# Editing a minibinder against a plasmid maintenance system killer protein

The target is the plasmid maintenance system killer protein from Hyphomicrobiales.

Target sequence: MIKTFKHQGLYELFYEGATAKIDKKMHARIIVRLDRLEQVASISELNLPGYDFHSLKGFKPTRYTIHVNGPWCITFEIEDGDVYNVDFEQYH

Starting binder sequence: MTEEEKRLERYGLYFADFFELTLEELEAEKGGPTLKEFEEYFLKQIKKHMPKDSEEYKFFKKRLKEVMKELQ

Here is the predicted structure of the unmutated complex.
């Protein structure tokens, strides 16, 4: 289950289905990806085409990333099947 | 809605996302696949990324067959 968000726009999309803080073109992809994070039992389930799922170097606890669109990614931490500190970041 | 009905609706959303991402990948590599090429690649991708005994795999395989018939 998703327990915490760092990004208010992701929080709004997850609980309200809309936000003004993120380009509307990305909303559908973000909603599906947040739903997958909510449903995840094992991180291997995120290893999907176009997700580019992997860990980010230099973080304790380990942070993971999944791709959304262009430079935009959803990042998060997982502990005991729960998802924490969900954020929306650019990687260039 | 029942939990089963919620799960099936969720699989429908997952299928649409997977379908879109698979099509984008093939178009980037190949520049516009035929329906047959897309179907073969999609089946390859679900076999690679999902356990064959999973409910999601079974749903995707069945749904793909339905969509391909509608598109031909």

Every structure and outcome here comes from computation, and none has been measured.

## E20R/E56R

Binder E20, in helix 1, forms a salt bridge with target R29, and binder E56, in helix 3, forms another with target R36. What happens when both glutamates become arginine?

The mutant comes out far behind in the prediction, so the starting design remains the parent, the best design so far. It has no reliable placement on the target. Positive charges facing the target's arginines probably repel them, though either edit could dominate.

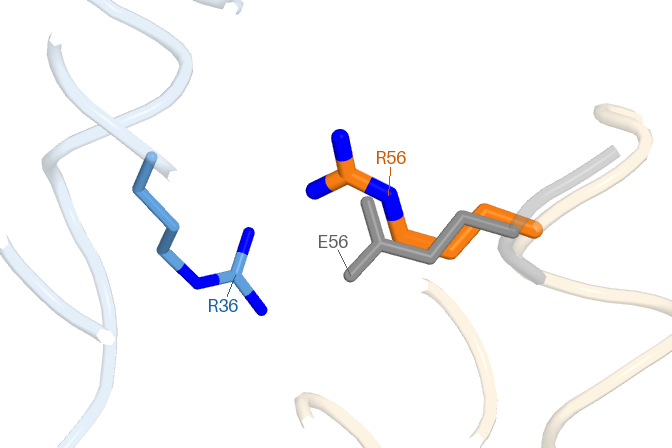
E56R near target R36, overlaid on the parent's pose, with the old side chain gray, the new one orange and the target blue. Here and below, any dashes link polar atoms that lie close in one sampled model; the description keeps to bonds found in a majority of the models.

## E20P/E25D

Can helix 1 take a proline in place of E20, the partner of target R29, along with a shorter acid at E25, which only grazes target P49?

The pair is predicted to be very harmful, and no trustworthy complex emerges. Proline cannot form the salt bridge and tends to disrupt helices, which makes it a likely culprit, but E25D may contribute.

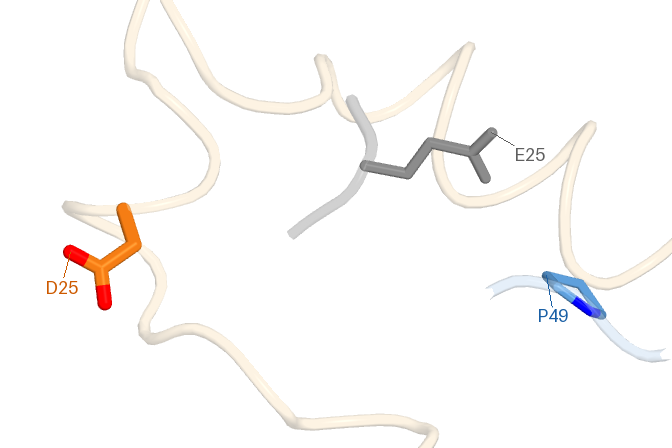
E25D beside target P49, with the mutant superimposed on the parent's pose.

## L13I/Q45F

Binder L13 in helix 1 brushes target V32, and binder Q45 in helix 2 brushes target P49. Do isoleucine and phenylalanine make more of these light contacts?

This mutant falls behind the parent in the prediction. F45 does settle against target P49, while I13 stays marginal. However, binder D17 loses its hydrogen bond to target Y51, and binder H49 stops packing against target L48. Those losses may outweigh the new contact.

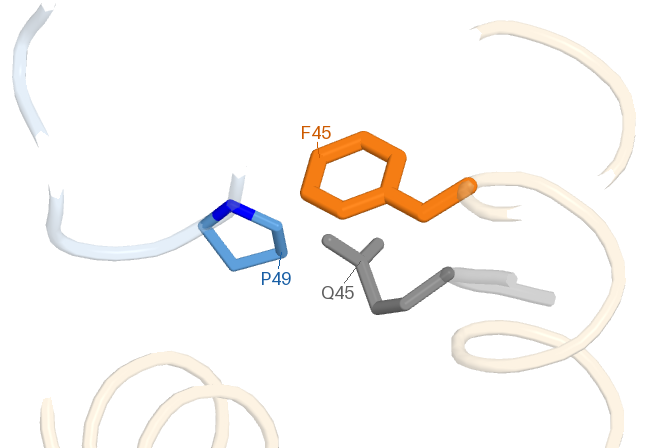
Q45F next to target P49.

## Y14W/L21Q

In helix 1, Y14 lies against target V32, D35 and R36 and hydrogen-bonds to D35, while L21 rests on target Y51. How do a larger ring at 14 and a polar amide at 21 fare?

They come out far behind in the prediction, with no dependable binding arrangement. Tryptophan lacks tyrosine's hydroxyl and may fit its space poorly, although its effect cannot be separated from that of L21Q.

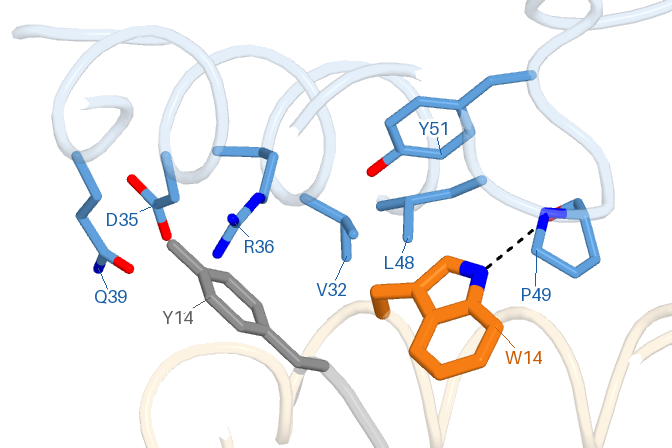
Y14W among target V32, D35, R36 and their neighbours.

## E56K/F60L

Both edits lie in helix 3, where E56 pairs with target R36 and F60 just reaches that same arginine. What do lysine and leucine do here?

Together they are predicted to do great harm, and the binder's position becomes uncertain. As with E56R, a positive side chain replaces the acidic partner of target R36, so repulsion is a plausible cause.

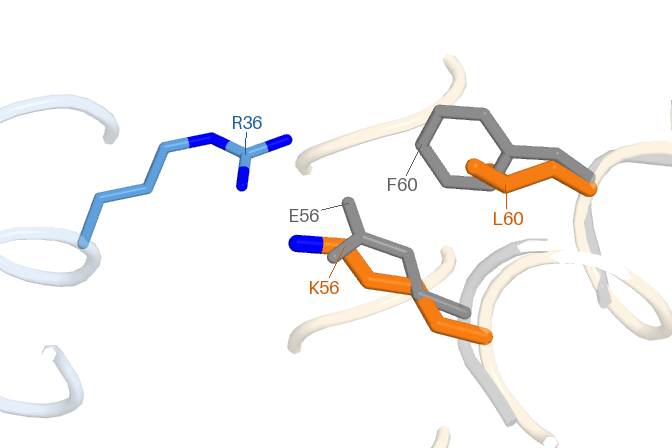
E56K/F60L around target R36, overlaid on the parent's pose.

## R10T/E25W

Binder R10, early in helix 1, contacts target D35 and Q39 and makes a salt bridge with D35. Binder E25 skims target P49. What if the first shrinks to threonine and the second grows to tryptophan?

The prediction puts this mutant far behind and offers no convincing geometry. Threonine cannot replace arginine's reach or charge, and tryptophan may crowd the target's loop. Either could be responsible.

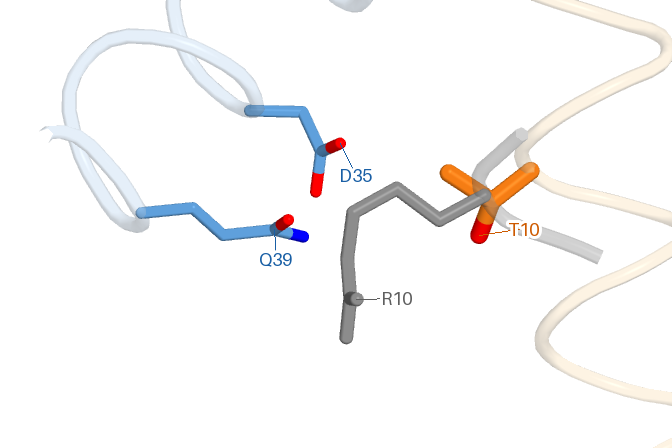
R10T near target D35 and Q39.

## R10Y/L13M

Suppose R10, with its hold on target D35 and Q39, becomes tyrosine instead, and L13, at the edge of target V32, becomes methionine. Where does that leave the design?

It lands behind the parent in the prediction. Y10 still leans on target D35, but the salt bridge and the packing against target Q39 are gone. M13 only brushes target V32 and D35, probably too little to compensate.

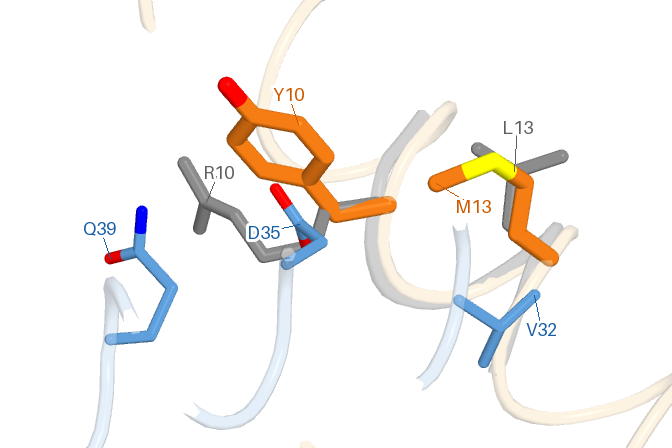
R10Y/L13M with target V32, D35 and Q39.

## M50I/Y57R

Neither M50, in a binder loop, nor Y57, in helix 3, touches the target consistently. Does changing them to isoleucine and arginine matter?

The mutant comes out ahead in the prediction and becomes the parent. I50 makes faint contact with target L48, and R57 finds no regular partner. These contacts hardly explain the gain, which might arise within the binder's own fold.

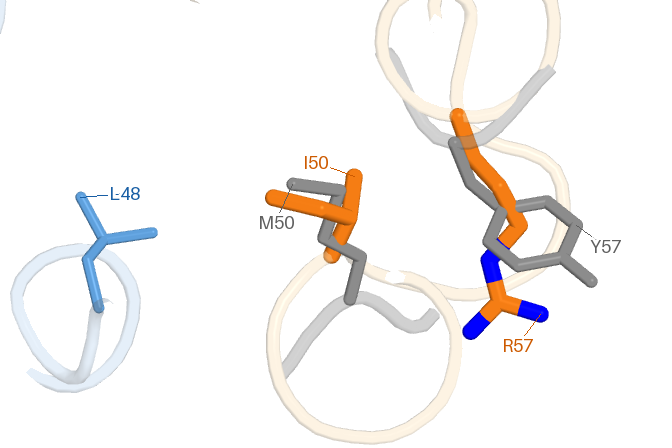
M50I/Y57R shown with target L48.

## L13P/F18Y

In helix 1, L13 has only a glancing contact with target V32, whereas F18 sits against target P49. What follows from a proline at 13 and an added hydroxyl at 18?

The edits are predicted to be severely harmful, leaving no well-defined complex. Proline may distort the main contact helix, and the hydroxyl may be costly to bury against a nonpolar patch.

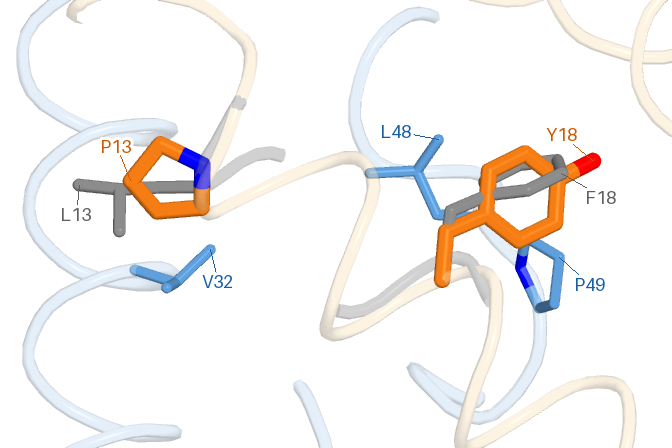
L13P/F18Y near target V32, L48 and P49, superimposed on the parent's pose.

## D17L/F18M

Binder D17 in helix 1 touches target V32, forms a salt bridge with target R33 and hydrogen-bonds to target Y51. Its neighbour F18 covers target P49. Can leucine and methionine stand in for them?

In the prediction they fall far behind, and the binder cannot be placed with confidence. Leucine can make neither of aspartate's polar interactions, a likely cost, and losing the ring at 18 may add to it.

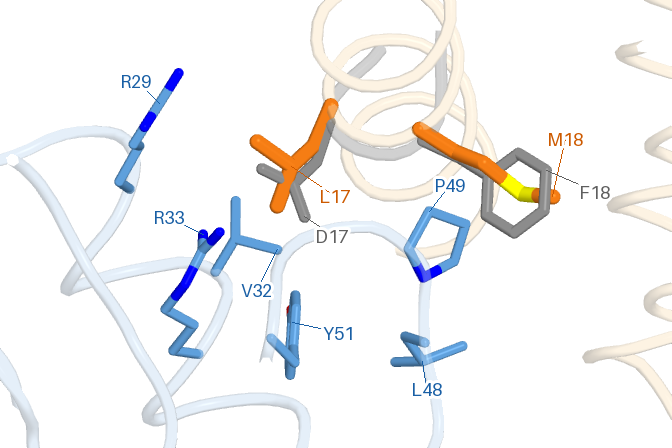
D17L/F18M overlaid on the parent's pose, with target residues including V32, R33, P49 and Y51.

## Y14F/F18L

Y14F removes the hydroxyl from the binder ring that contacts target V32, D35 and R36, and F18L puts a smaller hydrophobe opposite target P49. Does the interface notice?

It does, and the mutant comes out behind in the prediction. F14 keeps target V32 and R36 but loses D35, hydrogen bond included, while L18 still meets target P49.

Other contacts shift too. Binder R10 trades target Q39 for I31, binder L21 trades target Y51 for G50, and binder D17 exchanges its hydrogen bond to target Y51 for a salt bridge with target R29. The original aromatic pair may help set how helix 1 lies.

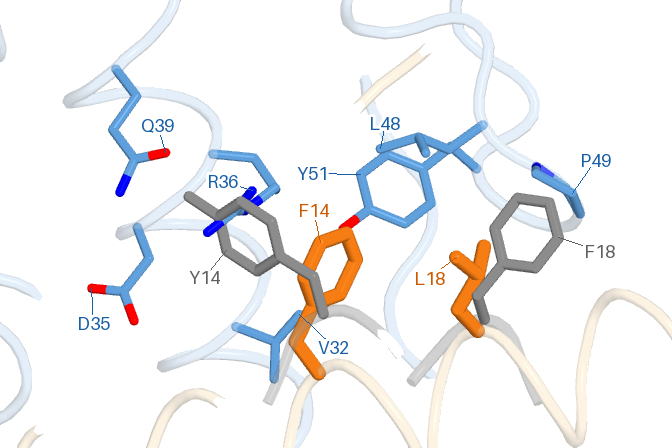
Y14F/F18L with target V32, D35, R36, P49 and nearby residues.

## E24L/E56K

Binder E24 in helix 1 forms a salt bridge with target R29, as binder E56 does with target R36. What comes of making one hydrophobic and the other positive?

The change is predicted to be highly harmful, with no credible docking. Every mutant with a positive residue at 56 has fared this way, which suggests that target R36 favors an acid there, though each carries a second edit.

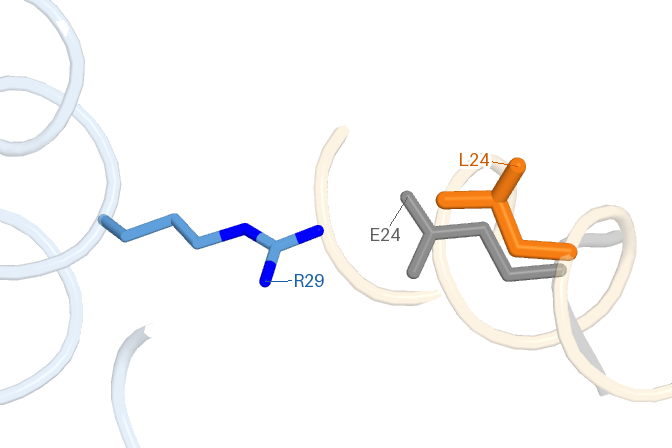
E24L beside target R29, laid over the parent's pose.

## R10Q/L13I

In the current parent, R10 lies against target D35 and Q39 without its earlier salt bridge, and L13 still grazes target V32. Will glutamine and isoleucine serve?

This mutant ends up far behind in the prediction. Q10 hydrogen-bonds to target D35 but loses arginine's packing, and I13 remains peripheral. Arginine's length may matter, although such modest contact changes do not fully explain so large a drop.

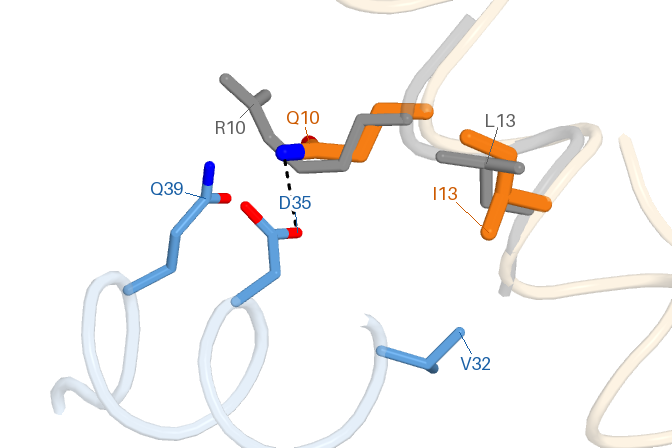
R10Q/L13I facing target V32, D35 and Q39.

## Y14Q/E24D

Binder Y14 spans target V32, D35 and R36, hydrogen-bonding to D35, and binder E24 pairs with target R29. Glutamine can also donate a hydrogen bond, and aspartate keeps the charge. How does this combination compare?

It is predicted to be very harmful, and the modelled placement is unreliable. Shape probably counts alongside polarity, since glutamine lacks the ring's broad surface and aspartate has less reach than glutamate.

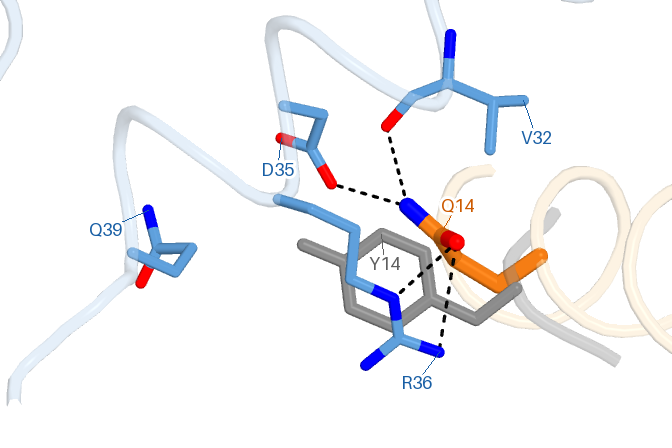
Y14Q among target V32, D35, R36 and Q39.

## L21G/T22S

In helix 1, L21 now rests on target P49 and Y51, and T22 lightly touches P49. What happens when they are trimmed to glycine and serine?

The trimming is predicted to be helpful, and this mutant takes over as the parent. G21 only skims target P49 and G50, and S22 keeps a faint contact with P49, but binder Q45 now packs against that proline. Less bulk may let the target's loop sit more snugly, though neither edit can be credited alone.

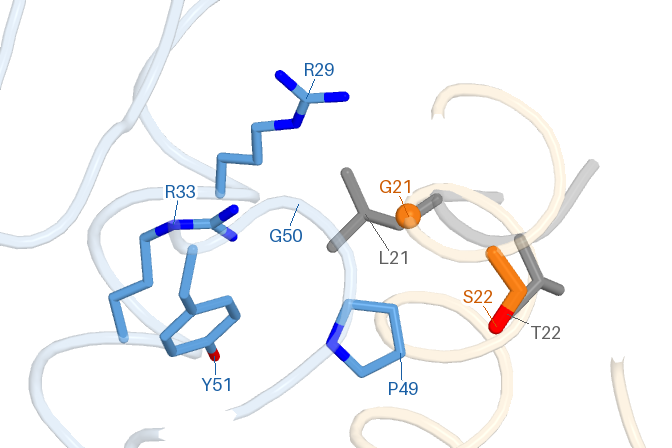
L21G/T22S with target R29, R33, P49, G50 and Y51.

## G21P/H49Y

Binder G21 sits lightly by target P49 and G50. Binder H49, in helix 2, contacts target N47, L48 and P49 and hydrogen-bonds to the backbone of N47. How do proline and tyrosine suit this loop?

They come out behind in the prediction. P21 presses on target P49, and Y49 keeps histidine's packing without its hydrogen bond. Binder E25 and Q45 both lose their packing against target P49, and E25 also loses the parent's hydrogen bond to the backbone of target G50. The added bulk seems a poor trade for these interactions.

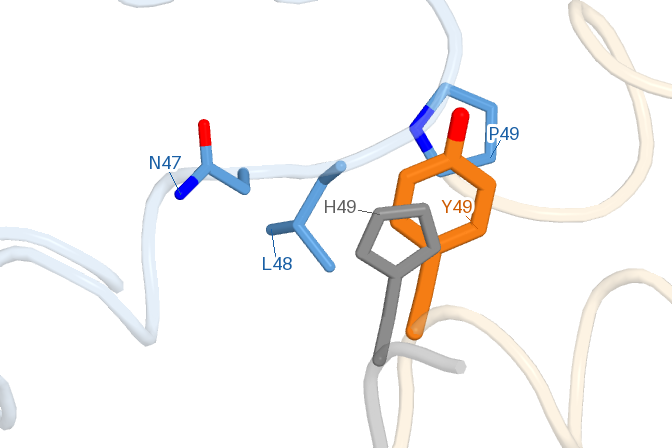
H49Y beside target N47, L48 and P49.

## G32K/I46L

G32 lies in a binder loop and I46 in helix 2, both without lasting target contact. What do lysine and leucine change?

The prediction puts the mutant ahead, and both edits pass into the new parent. Neither new residue engages the target steadily, and binder H49 even loses its packing against target L48. The contacts leave this gain unexplained.

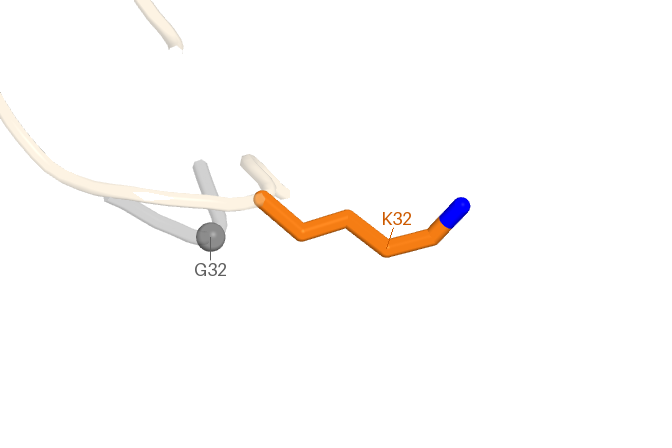
G32K, with no target residue near enough to draw.

## L13G/K52P

L13 in helix 1 scarcely reaches target V32, and K52, in a binder loop, has no regular target partner. What is the effect of glycine at the first and proline at the second?

The pair is predicted to be harmless, coming out about level, and the parent is kept. G13 still grazes target V32, and binder D17 gains packing against target R33. The leucine side chain at 13 appears dispensable, and a loop may accommodate proline more easily than a helix does.

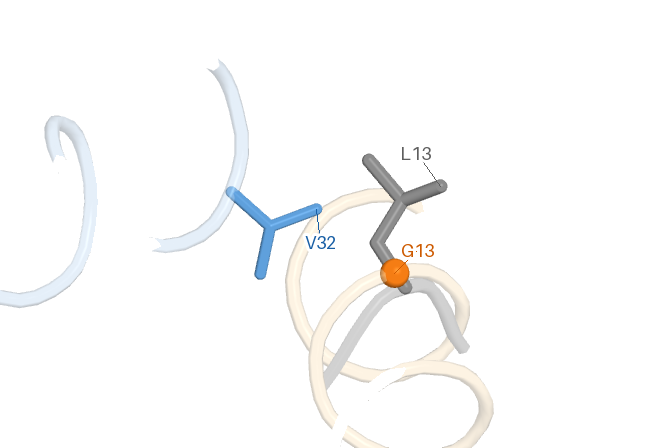
L13G near target V32.

## The resulting design: L21G/T22S/G32K/I46L/M50I/Y57R

The best design overall combines M50I/Y57R, L21G/T22S and G32K/I46L. It comes out far ahead of the start in the prediction, and its interface is modelled with confidence.

Final binder sequence: MTEEEKRLERYGLYFADFFEGSLEELEAEKGKPTLKEFEEYFLKQLKKHIPKDSEERKFFKKRLKEVMKELQ

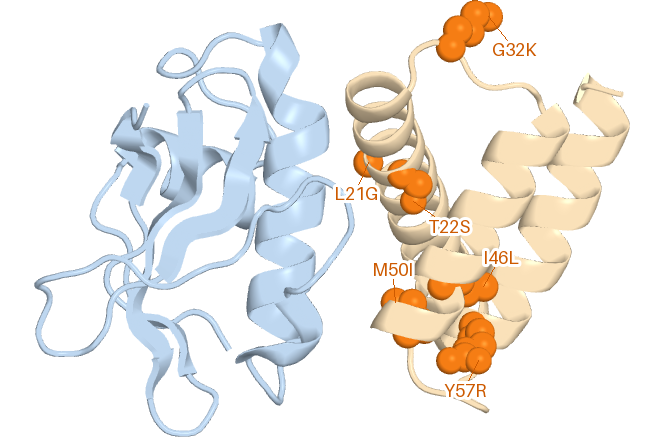
The final complex, with the target pale blue, the binder pale orange and the side chains that differ from the start as orange spheres.

## What does this target want from a binder?

The predictions favor acids opposite the arginines of the target's helix: binder E20 and E24 for R29, binder D17 for R33, and binder E56 for R36. D17 also hydrogen-bonds to target Y51. At binder position 14 they favor tyrosine, which packs across target V32, D35 and R36 and hydrogen-bonds to D35.

Around target P49, the favored surface combines packing from binder F18, E25, Q45 and H49 with hydrogen bonds to the target's backbone, from binder H49 to N47 and from binder E25 to G50. Small residues at binder positions 21 and 22 are predicted to help as a pair.

The predictions argue against positive charges at binder positions 20 and 56, proline within helix 1, and replacing Y14, D17 or F18. Every mutant lacking binder R10 also falls behind, although that residue is not among the final design's main contacts. Because the edits all come in pairs, these preferences for single positions remain inferences. The predicted gains come from keeping the acidic and aromatic core of the interface while adjusting residues beside it or away from the target.